The starting design is an antibody Fv aimed at a BON domain-containing protein from Pirellulaceae.

Target: MIPNPTIDDICRKIETSVQRVASITELRCTNEDGKFVLHGRASSREEALLAGVAARLVPGVQTISSELKVSRS

Starting design: VH: QVQLQQPGAELVKPGASVKMSCKASGYTFTRSYITWVKQRPGQGLEWIGDIDADDGETNYNEKFKSKATLTVDTSSSTAYMQLRSLTSEDSAVYYCARGDGYNWLEIGGYKYWGQGTSVTVSS VL: DIVLTQSPVSLAVSLGQRATISCRASESLSGIFYDDLYWYQQKPGQAPKLLIYRASNLASGIPARFSGSGSRTDFTLTIHPVEADDVATYYCQQDLSGPPTFGGGTKLEIK

Predicted complex (target, then binder):
């Protein structure tokens, strides 16, 4: 069985959408137990929230889980 | 069930150091920040700093930057705070606390608290 | 640092009545998505307990007689009806910018 191309395609769209609006380093999308999960480092809590909003704009993404680390600066 | 366990009391001499623990259970320790808060008798609450339990990255209130050192031991799910050069101003209850989640979905407040460690600096 | 000023410093309220506690911030607490203001209850000898997050949201396990309102710089915690179990000190807290800071506290007693 090949990997799930639809999931990988959605994750690539999520990453592109997030990168357009938020400064997230080491940004990576995964699907864990049927849930899309964002990984990376946000420069603030508001950047992390923007990342979540941008991810939910991608068609087929109803929910997104966060593993984003947030630095205080 | 999330729990943060702290020793109840420490009696210490001026000029000494004290290191107190905050042992976490009931959740994945490395997916949270541990926050430390000071409360002097009859006074309000002061944020000391926090530490990322995953990589040990710290943030300090400038007021406490020269006083406190935060560390974690992931193998024992324990956060530590060391206070140095103790004076009577350091006599207080010190709490550790945790938010309800990691990063951008976190409610920003502190839902889970330890019972506090009472530090008394004797003259 | 953002200063939070609570009023009154203390109040006494009859059982069944309404208690109103104010928190004023030295600068706006409005972020992009919400006001970054929290309310805690602390009873003697206990750790603070989260009541309200993001200005107006009731934390899980907290009775509905607690409510939060306000925006930007002016926030209110309301307790109605007041019960004996509500004897405590109440603190507001912000986490928008700089170090998180707490208000000076408001002590609620039953008269």
């Amino acid at each position: 069985m090949i990997p799930n191309p639809t999931i990988d395609d959605i994750c690539r769209k999520i990453e592109t959408s997030v990168q357009r609006v938020a400064s997230i380093t080491e940004l990576r999308c995964t699907n864990e137990d049927g849930k899309f999960v964002l990984h990376g480092r946000a420069s603030s809590r508001e950047e992390a929230l923007l990342a979540g909003v941008a991810a939910r704009l991608v068609p087929g993404v109803q929910t997104i889980s966060s593993e984003l680390k947030v630095s205080r600066s | 069930q999330v729990q943060l366990q702290q020793p109840g009391a420490e009696l210490v001499k001026p000029g000494a150091s004290v290191k107190m623990s905050c042992k976490a259970s009931g959740y994945t320790f490395t997916r949270s920040y541990i926050t430390w808060v000071k409360q002097r008798p009859g006074q309000g609450l002061e944020w000391i700093g926090d530490i990322d339990a995953d990589d040990g990255e710290t943030n300090y209130n400038e007021k406490f930057k020269s006083k406190a050192t935060l560390t974690v031991d992931t193998s024992s799910s324990t956060a530590y705070m060391q206070l140095r050069s103790l004076t009577s101003e350091d006599s207080a209850v010190y709490y550790c606390a945790r938010g309800d989640g990691y990063n951008w979905l976190e409610i920003g407040g502190y839902k889970y608290w330890g019972q506090g460690t009472s530090v008394t600096v004797s003259s | 640092d953002i200063v939070l000023t609570q009023s009154p410093v203390s109040l006494a309220v009859s059982l069944g009545q309404r208690a109103t506690i104010s928190c004023r911030a030295s600068e706006s607490l409005s972020g992009i998505f919400y006001d970054d203001l929290y309310w805690y209850q602390q009873k003697p000898g206990q750790a603070p307990k989260l009541l309200i997050y993001r200005a107006s949201n009731l934390a899980s396990g907290i009775p509905a007689r607690f409510s939060g309102s306000g925006s930007r710089t002016d926030f209110t915690l309301t307790i109605h009806p007041v019960e004996a179990d509500d004897v405590a000190t109440y603190y507001c807290q912000q986490d928008l910018s700089g170090p998180p800071t707490f208000g000076g506290g408001t002590k609620l007693e039953i008269k």

Binder residues are marked HC (heavy chain) or LC (light chain) and numbered sequentially along each chain; unmarked residues belong to the target. The HC loops lie along the stretch from Ser66 to Arg72 and reach Arg41, while the first LC loop rests on the helix bearing Arg45, Leu49 and Val53. All structures and binding effects here are computed, not measured in a laboratory. Each mutant is built on and compared with the baseline, the best design so far.

## Mutant 1

Q: LC Leu96 has no steady target contact. What is the predicted consequence of LC leucine 96 to methionine?

A: Probably no change in engagement, and the baseline stays. Methionine makes no steady contact either, which likely explains the indifference.

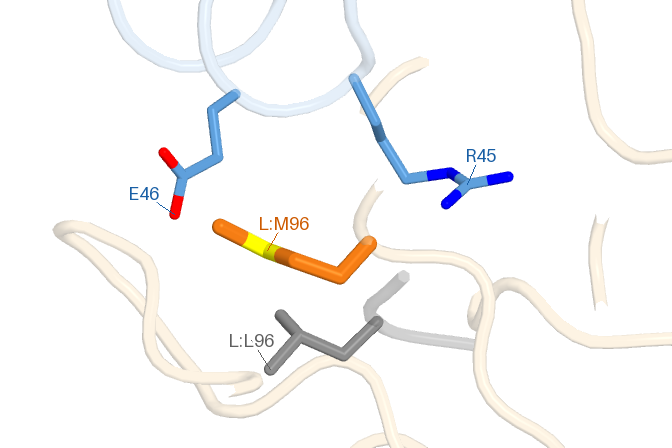
LC leucine 96 to methionine with Arg45 and Glu46, showing the old side chain in gray, the new in orange and target residues in blue. Dashes in these pictures mark polar contacts in a single prediction; the text goes by what most predictions agree on, which may be fewer bonds.

## Mutant 2

Q: This mutant combines HC arginine 31 to lysine, HC tyrosine 102 to phenylalanine, LC isoleucine 32 to phenylalanine and LC aspartate 36 to lysine. The old residues respectively pair with Glu67, touch Glu67 and Lys69, meet Glu46 and Leu50, and pair with Arg45. Would dropping it mean missing a better binder?

A: No, predicted binding declines, and no reliable pose emerges. Lysine facing Arg45 could turn attraction into repulsion, but no mutation is isolated.

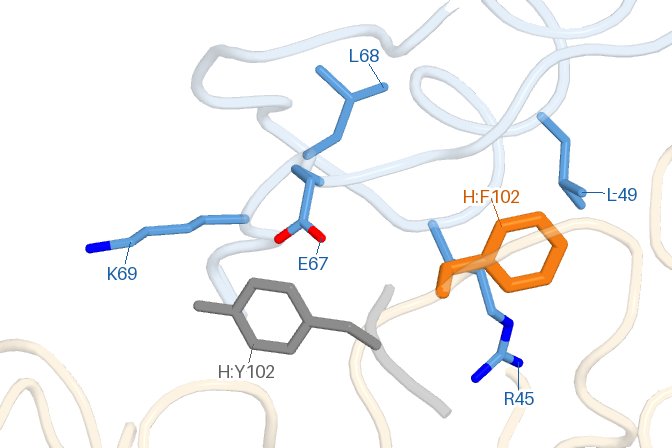
HC tyrosine 102 to phenylalanine, overlaid on the earlier pose with Arg45, Leu49, Glu67, Leu68 and Lys69.

## Mutant 3

Q: HC Asp52 grazes Lys69, HC Glu57 pairs with Arg41, and HC Asn103 touches Val70 and hydrogen-bonds to the Leu68 backbone. Are HC aspartate 52 to phenylalanine, glutamate 57 to aspartate and asparagine 103 to aspartate expected to increase affinity?

A: Yes, a large increase is expected, and this becomes the baseline. In a shifted pose, HC Phe52 lies against Glu67 and Lys69, HC Asp57 keeps Arg41 and adds Lys69, and HC Asp103 only brushes Ile64. HC Tyr33 also reaches Lys69 and HC Arg31 gains Glu32, although HC Asp54 and HC Asp55 each lose a salt bridge. Better packing around Lys69 may help, but the credit belongs to the set.

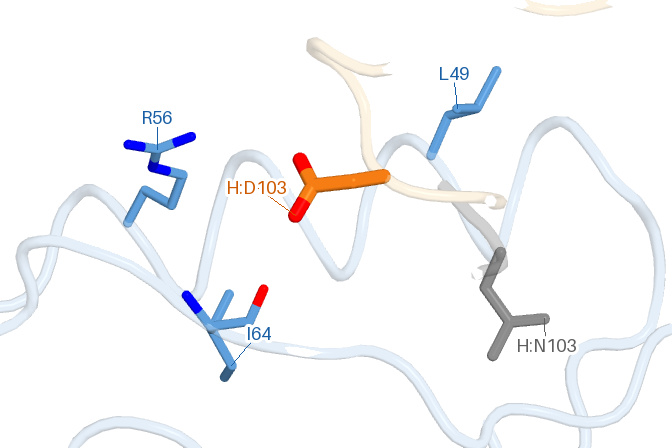
HC asparagine 103 to aspartate with Leu49, Arg56 and Ile64, the old binder overlaid on the new pose.

## Mutant 4

Q: LC Pro100 rests against Arg72. Does LC proline 100 to isoleucine strengthen or weaken the complex?

A: It is predicted to weaken it. Isoleucine still touches Arg72, but HC Arg31 loses Glu32 and Glu67 and HC Tyr33 loses Lys69, despite gains elsewhere. The local contact does not explain these distant changes.

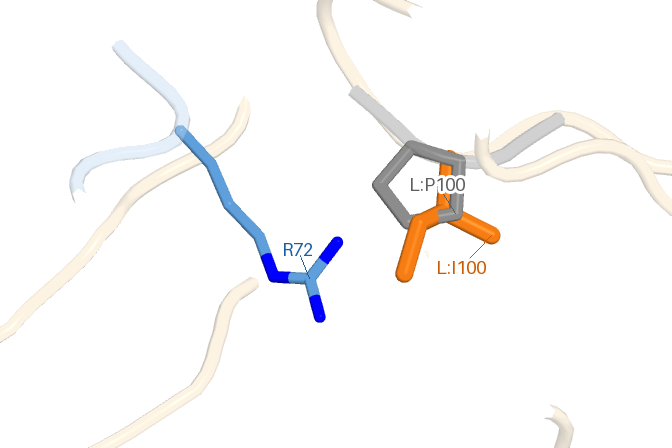
LC proline 100 to isoleucine with Arg72, the old binder overlaid on the new pose.

## Mutant 5

Q: HC Tyr33 lies against Lys69 and hydrogen-bonds to the Val70 backbone. Does HC tyrosine 33 to valine make the binder less effective?

A: Yes, it is predicted to be less effective. Valine has no steady contact, and HC Asp57 also loses Lys69. Valine is probably too short, and it has no hydroxyl to offer the backbone.

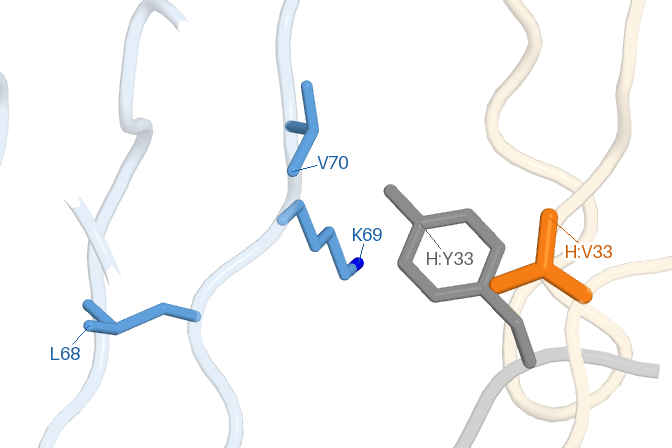
HC tyrosine 33 to valine with Leu68, Lys69 and Val70.

## Mutant 6

Q: HC Asp57 forms a salt bridge with Arg41 and touches Lys69. Is the effect of HC aspartate 57 to glycine on affinity positive, negative or null?

A: Strongly negative, by prediction, with no dependable pose. Glycine removes an acid beside two basic residues and may also loosen the loop.

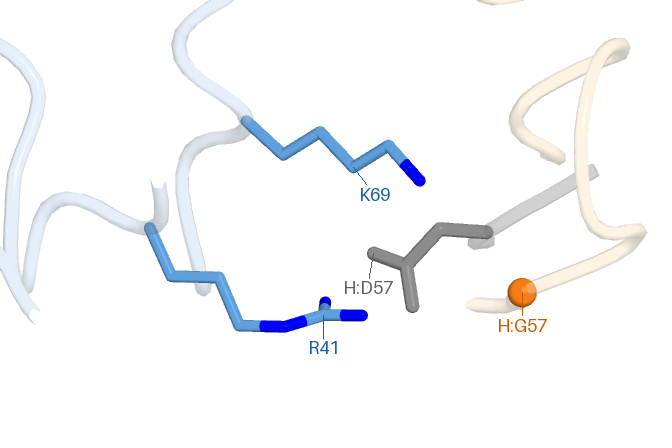
HC aspartate 57 to glycine with Arg41 and Lys69.

## Mutant 7

Q: HC Trp104 sits against Leu49, Gly52, Arg56 and Ile64. What should HC tryptophan 104 to isoleucine do to target engagement?

A: Stronger engagement is predicted, and this becomes the baseline. Isoleucine touches Val53, and neighbouring HC Asp103 gains a salt bridge with Arg56. Removing the bulky ring plausibly lets those charges meet while keeping a hydrophobic contact with the helix.

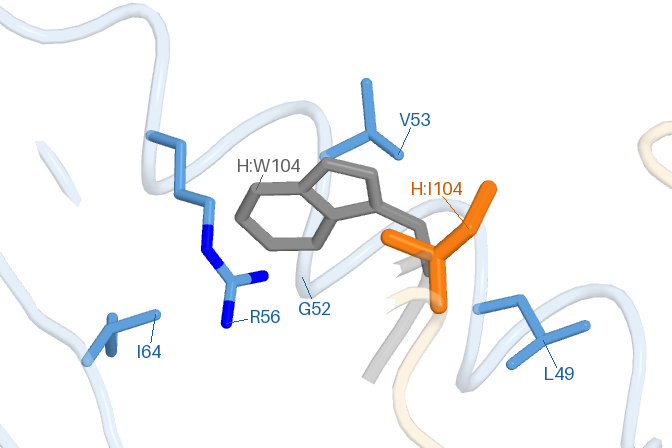
HC tryptophan 104 to isoleucine with Leu49, Gly52, Val53, Arg56 and Ile64.

## Mutant 8

Q: HC Asp50 forms a salt bridge with Arg72. Would leaving HC aspartate 50 to tyrosine off the panel mean missing a better binder?

A: No, modelled binding declines. Tyrosine touches Arg72 and hydrogen-bonds to the Val70 backbone, but HC Tyr33 loses both Val70 and Lys69. HC Asp54 gains Lys69 yet comes close to like-charged Glu67. The new ring seems to displace useful contacts as well as sacrificing a charge pair.

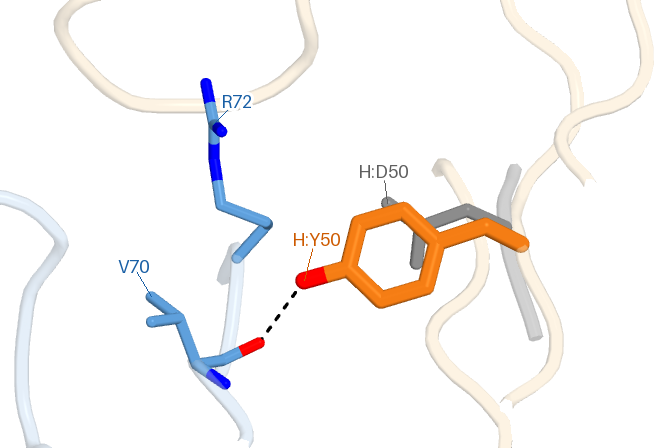
HC aspartate 50 to tyrosine with Val70 and Arg72.

## Mutant 9

Q: HC Asp55 pairs with Lys69, HC Ile104 touches Val53, and LC Phe33 covers Leu49, Leu50 and Val53. Should HC aspartate 55 to alanine, HC isoleucine 104 to leucine and LC phenylalanine 33 to aspartate raise affinity?

A: No, a large decrease is expected. The pose moves, HC Leu104 meets Ala48, Leu49 and Ser66, and neither HC Ala55 nor LC Asp33 holds a contact. Losing a salt bridge and offering a charge to a hydrophobic patch could both contribute.

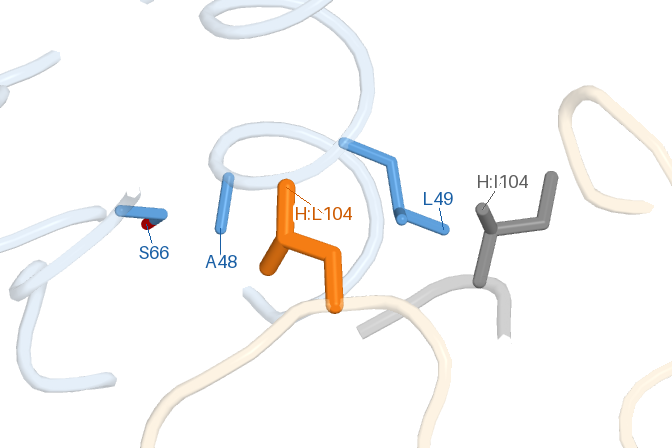
HC isoleucine 104 to leucine with Ala48, Leu49 and Ser66, the old binder overlaid on the new pose.

## Mutant 10

Q: This mutant carries HC tyrosine 33 to aspartate, HC aspartate 55 to glutamate, HC asparagine 59 to tryptophan and LC tyrosine 34 to valine. The old residues respectively engage Lys69 and Val70, Lys69, the Val70 and Arg72 backbone, and Arg45 and Leu49. Is the complex strengthened or weakened?

A: It is predicted to be greatly weakened. HC Glu55 pairs with Arg41 and Lys69, and HC Trp59 touches Ser71 and Arg72 without the backbone hydrogen bonds. Both tyrosine replacements lose steady contact, so lost packing and hydrogen bonding probably outweigh the added salt bridges.

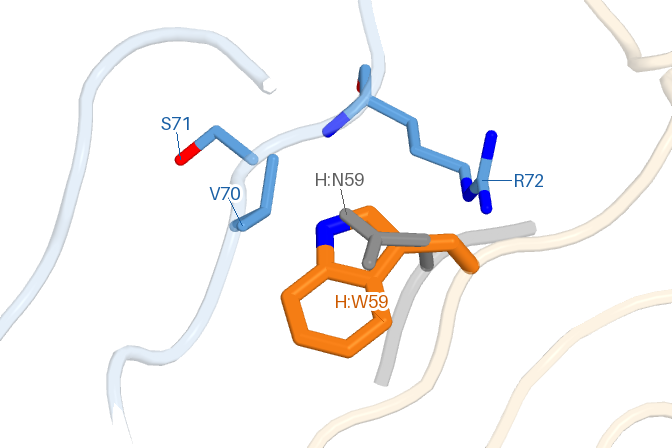
HC asparagine 59 to tryptophan with Val70, Ser71 and Arg72.

## Mutant 11

Q: HC Arg31 pairs with Glu32 and Glu67, HC Leu105 touches Arg56, and LC Leu96 now touches Glu46. Do HC arginine 31 to lysine, HC leucine 105 to phenylalanine and LC leucine 96 to methionine make the binder less effective?

A: No, it is predicted to be about equally effective, so the baseline stays. HC Lys31 keeps Glu67 but not Glu32, and the other two keep their partners. Largely preserved charge and packing probably explain the tie.

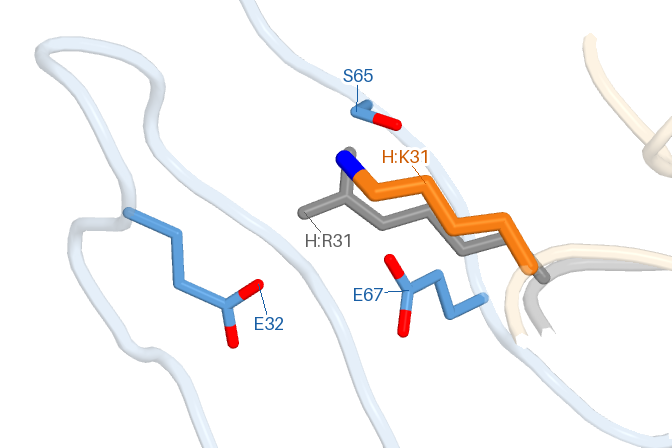
HC arginine 31 to lysine with Glu32, Ser65 and Glu67.

## Mutant 12

Q: HC Arg31 and LC Leu96 sit as before, HC Asp54 has no steady contact, and LC Pro100 touches Arg72. Are HC arginine 31 to lysine, HC aspartate 54 to serine, LC leucine 96 to methionine and LC proline 100 to isoleucine jointly positive, negative or null for affinity?

A: Positive, by prediction, and all four enter the baseline. HC Lys31 pairs with both glutamates, HC Ser54 stays out of contact, the LC replacements keep their partners, and HC Ile104 gains Leu49. Removing an acid near Glu67 might help, but the contacts offer no clear explanation. LC Ile100 hurt alone in mutant 4, so it is either carried by the others or dependent on context.

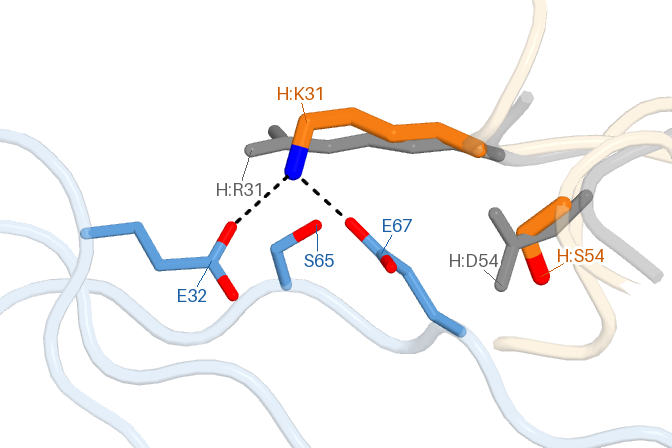
HC arginine 31 to lysine and aspartate 54 to serine with Glu32, Ser65 and Glu67.

## Mutant 13

Q: HC Phe52 lies against Glu67 and Lys69, HC Asp55 pairs with Lys69, and HC Asn59 bonds to the Val70 and Arg72 backbone. What is predicted for HC phenylalanine 52 to arginine, aspartate 55 to serine and asparagine 59 to leucine?

A: Probably much weaker engagement. HC Arg52 bonds to the Ser66 and Leu68 backbone, HC Ser55 has no steady contact, and HC Leu59 merely touches Arg72. HC Tyr33 also lets go, suggesting that the cluster around Lys69 comes apart.

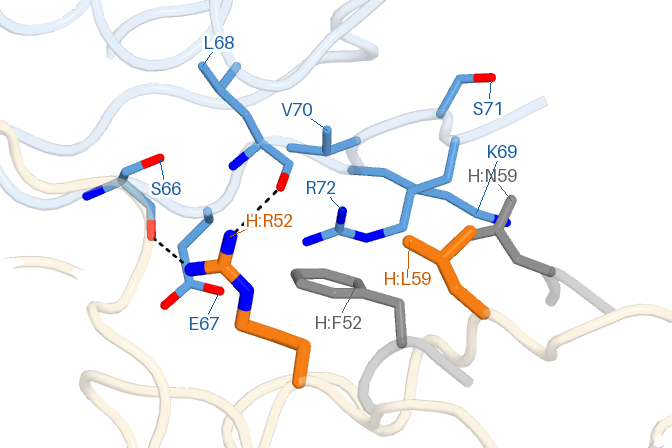
HC asparagine 59 to leucine and phenylalanine 52 to arginine with the stretch from Ser66 to Arg72.

## Mutant 14

Q: This mutant has HC aspartate 57 to histidine, HC tyrosine 102 to valine, LC glycine 31 to aspartate and LC aspartate 95 to tyrosine. The old residues respectively pair with Arg41, engage Arg45, Val70 and Arg72, graze Arg45 and Glu46, and pair with Arg72. Would skipping it mean missing a better binder?

A: No, predicted binding falls sharply, and the pose is uncertain. Removing two acids that face arginines is a plausible cause, consistent with mutant 6.

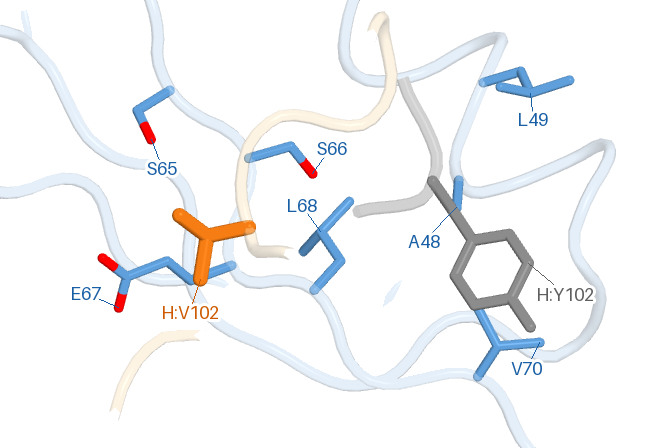
HC tyrosine 102 to valine, overlaid on the earlier pose with Ala48, Leu49, Ser65 to Leu68 and Val70.

## Mutant 15

Q: HC Asn59 bonds to the target backbone, HC Tyr102 bonds to Arg72, HC Ile104 touches Leu49 and Val53, and LC Asp36 pairs with Arg45. Should HC asparagine 59 to methionine, HC tyrosine 102 to phenylalanine, HC isoleucine 104 to valine and LC aspartate 36 to tryptophan increase affinity?

A: No, a decrease is expected. HC Met59 and HC Phe102 pack around Lys69 and Val70 without the old hydrogen bonds, and HC Val104 keeps only Leu49. LC Trp36 trades its salt bridge for helix packing and a bond to Glu46. The new contacts apparently fail to repay the lost polar ones, including that of HC Tyr33.

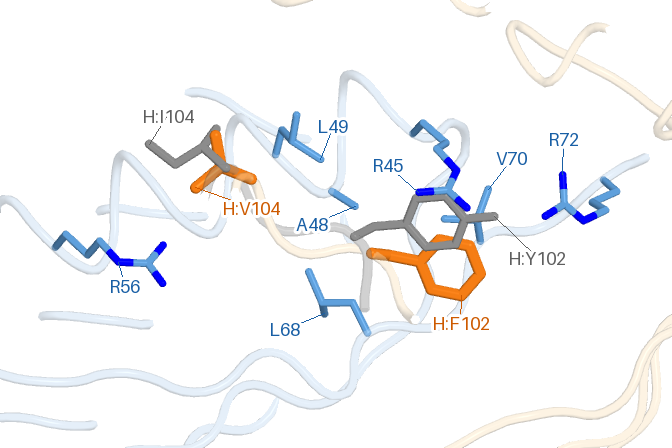
HC tyrosine 102 to phenylalanine and isoleucine 104 to valine with Arg45, Ala48, Leu49, Arg56, Leu68, Val70 and Arg72.

## Mutant 16

Q: HC Tyr33 holds Lys69 and Val70, while HC Asp57, HC Asp103 and LC Asp95 pair with Arg41, Arg56 and Arg72 respectively. Do HC tyrosine 33 to glutamate, HC aspartate 57 to isoleucine, HC aspartate 103 to proline and LC aspartate 95 to leucine strengthen or weaken the complex?

A: They are predicted to weaken it greatly. The binder shifts, HC Glu33 pairs with Arg72, HC Ile57 touches Arg41, LC Leu95 touches Arg45, and HC Pro103 scarcely reaches the target. Stripping these acids from a basic surface probably costs more than the new pairings return.

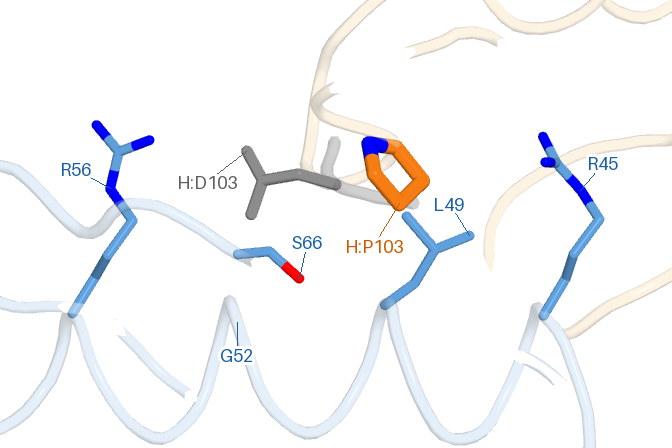
HC aspartate 103 to proline with Arg45, Leu49, Gly52, Arg56 and Ser66.

## What the target wants

Mutant 12 is the best design, with a confidently modelled interface and predicted binding far better than the start. It accumulates the mutations of mutants 3, 7 and 12.

Final design: VH: QVQLQQPGAELVKPGASVKMSCKASGYTFTKSYITWVKQRPGQGLEWIGDIFASDGDTNYNEKFKSKATLTVDTSSSTAYMQLRSLTSEDSAVYYCARGDGYDILEIGGYKYWGQGTSVTVSS VL: DIVLTQSPVSLAVSLGQRATISCRASESLSGIFYDDLYWYQQKPGQAPKLLIYRASNLASGIPARFSGSGSRTDFTLTIHPVEADDVATYYCQQDMSGPITFGGGTKLEIK

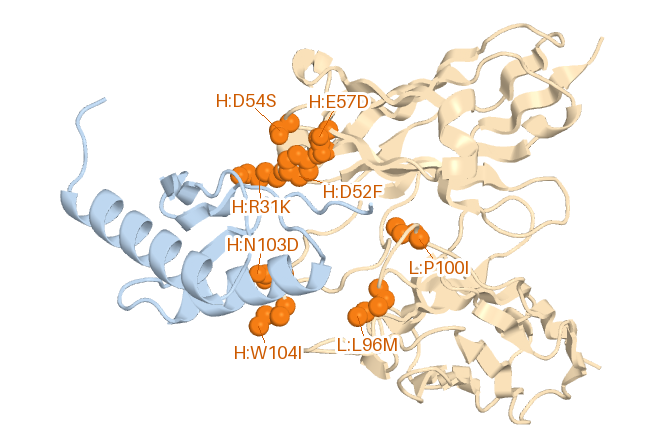
The final complex, with the target pale blue, the binder pale orange and side chains that differ from the start as orange spheres.

The predictions favor acids facing the target's basic residues: HC Asp57 at Arg41, HC Asp50 and LC Asp95 at Arg72, HC Asp55 at Lys69, HC Asp103 at Arg56 and LC Asp36 at Arg45. Only the first two are tested by removal alone. A positive side chain at HC 31 suits Glu32 and Glu67.

Along Glu67 to Arg72, they favor the rings of HC Tyr33, HC Phe52 and HC Tyr102, with backbone hydrogen bonds from HC Tyr33 and HC Asn59. The helical patch of Leu49, Leu50 and Val53 suits hydrophobic partners such as LC Phe33, LC Tyr34 and HC Ile104, which fares better than tryptophan.

They disfavor trading paired acids for uncharged side chains and shrinking HC Tyr33. On evidence from combined mutations only, they also disfavor replacing HC Asn59 with a hydrophobic residue or putting a charge against the hydrophobic patch.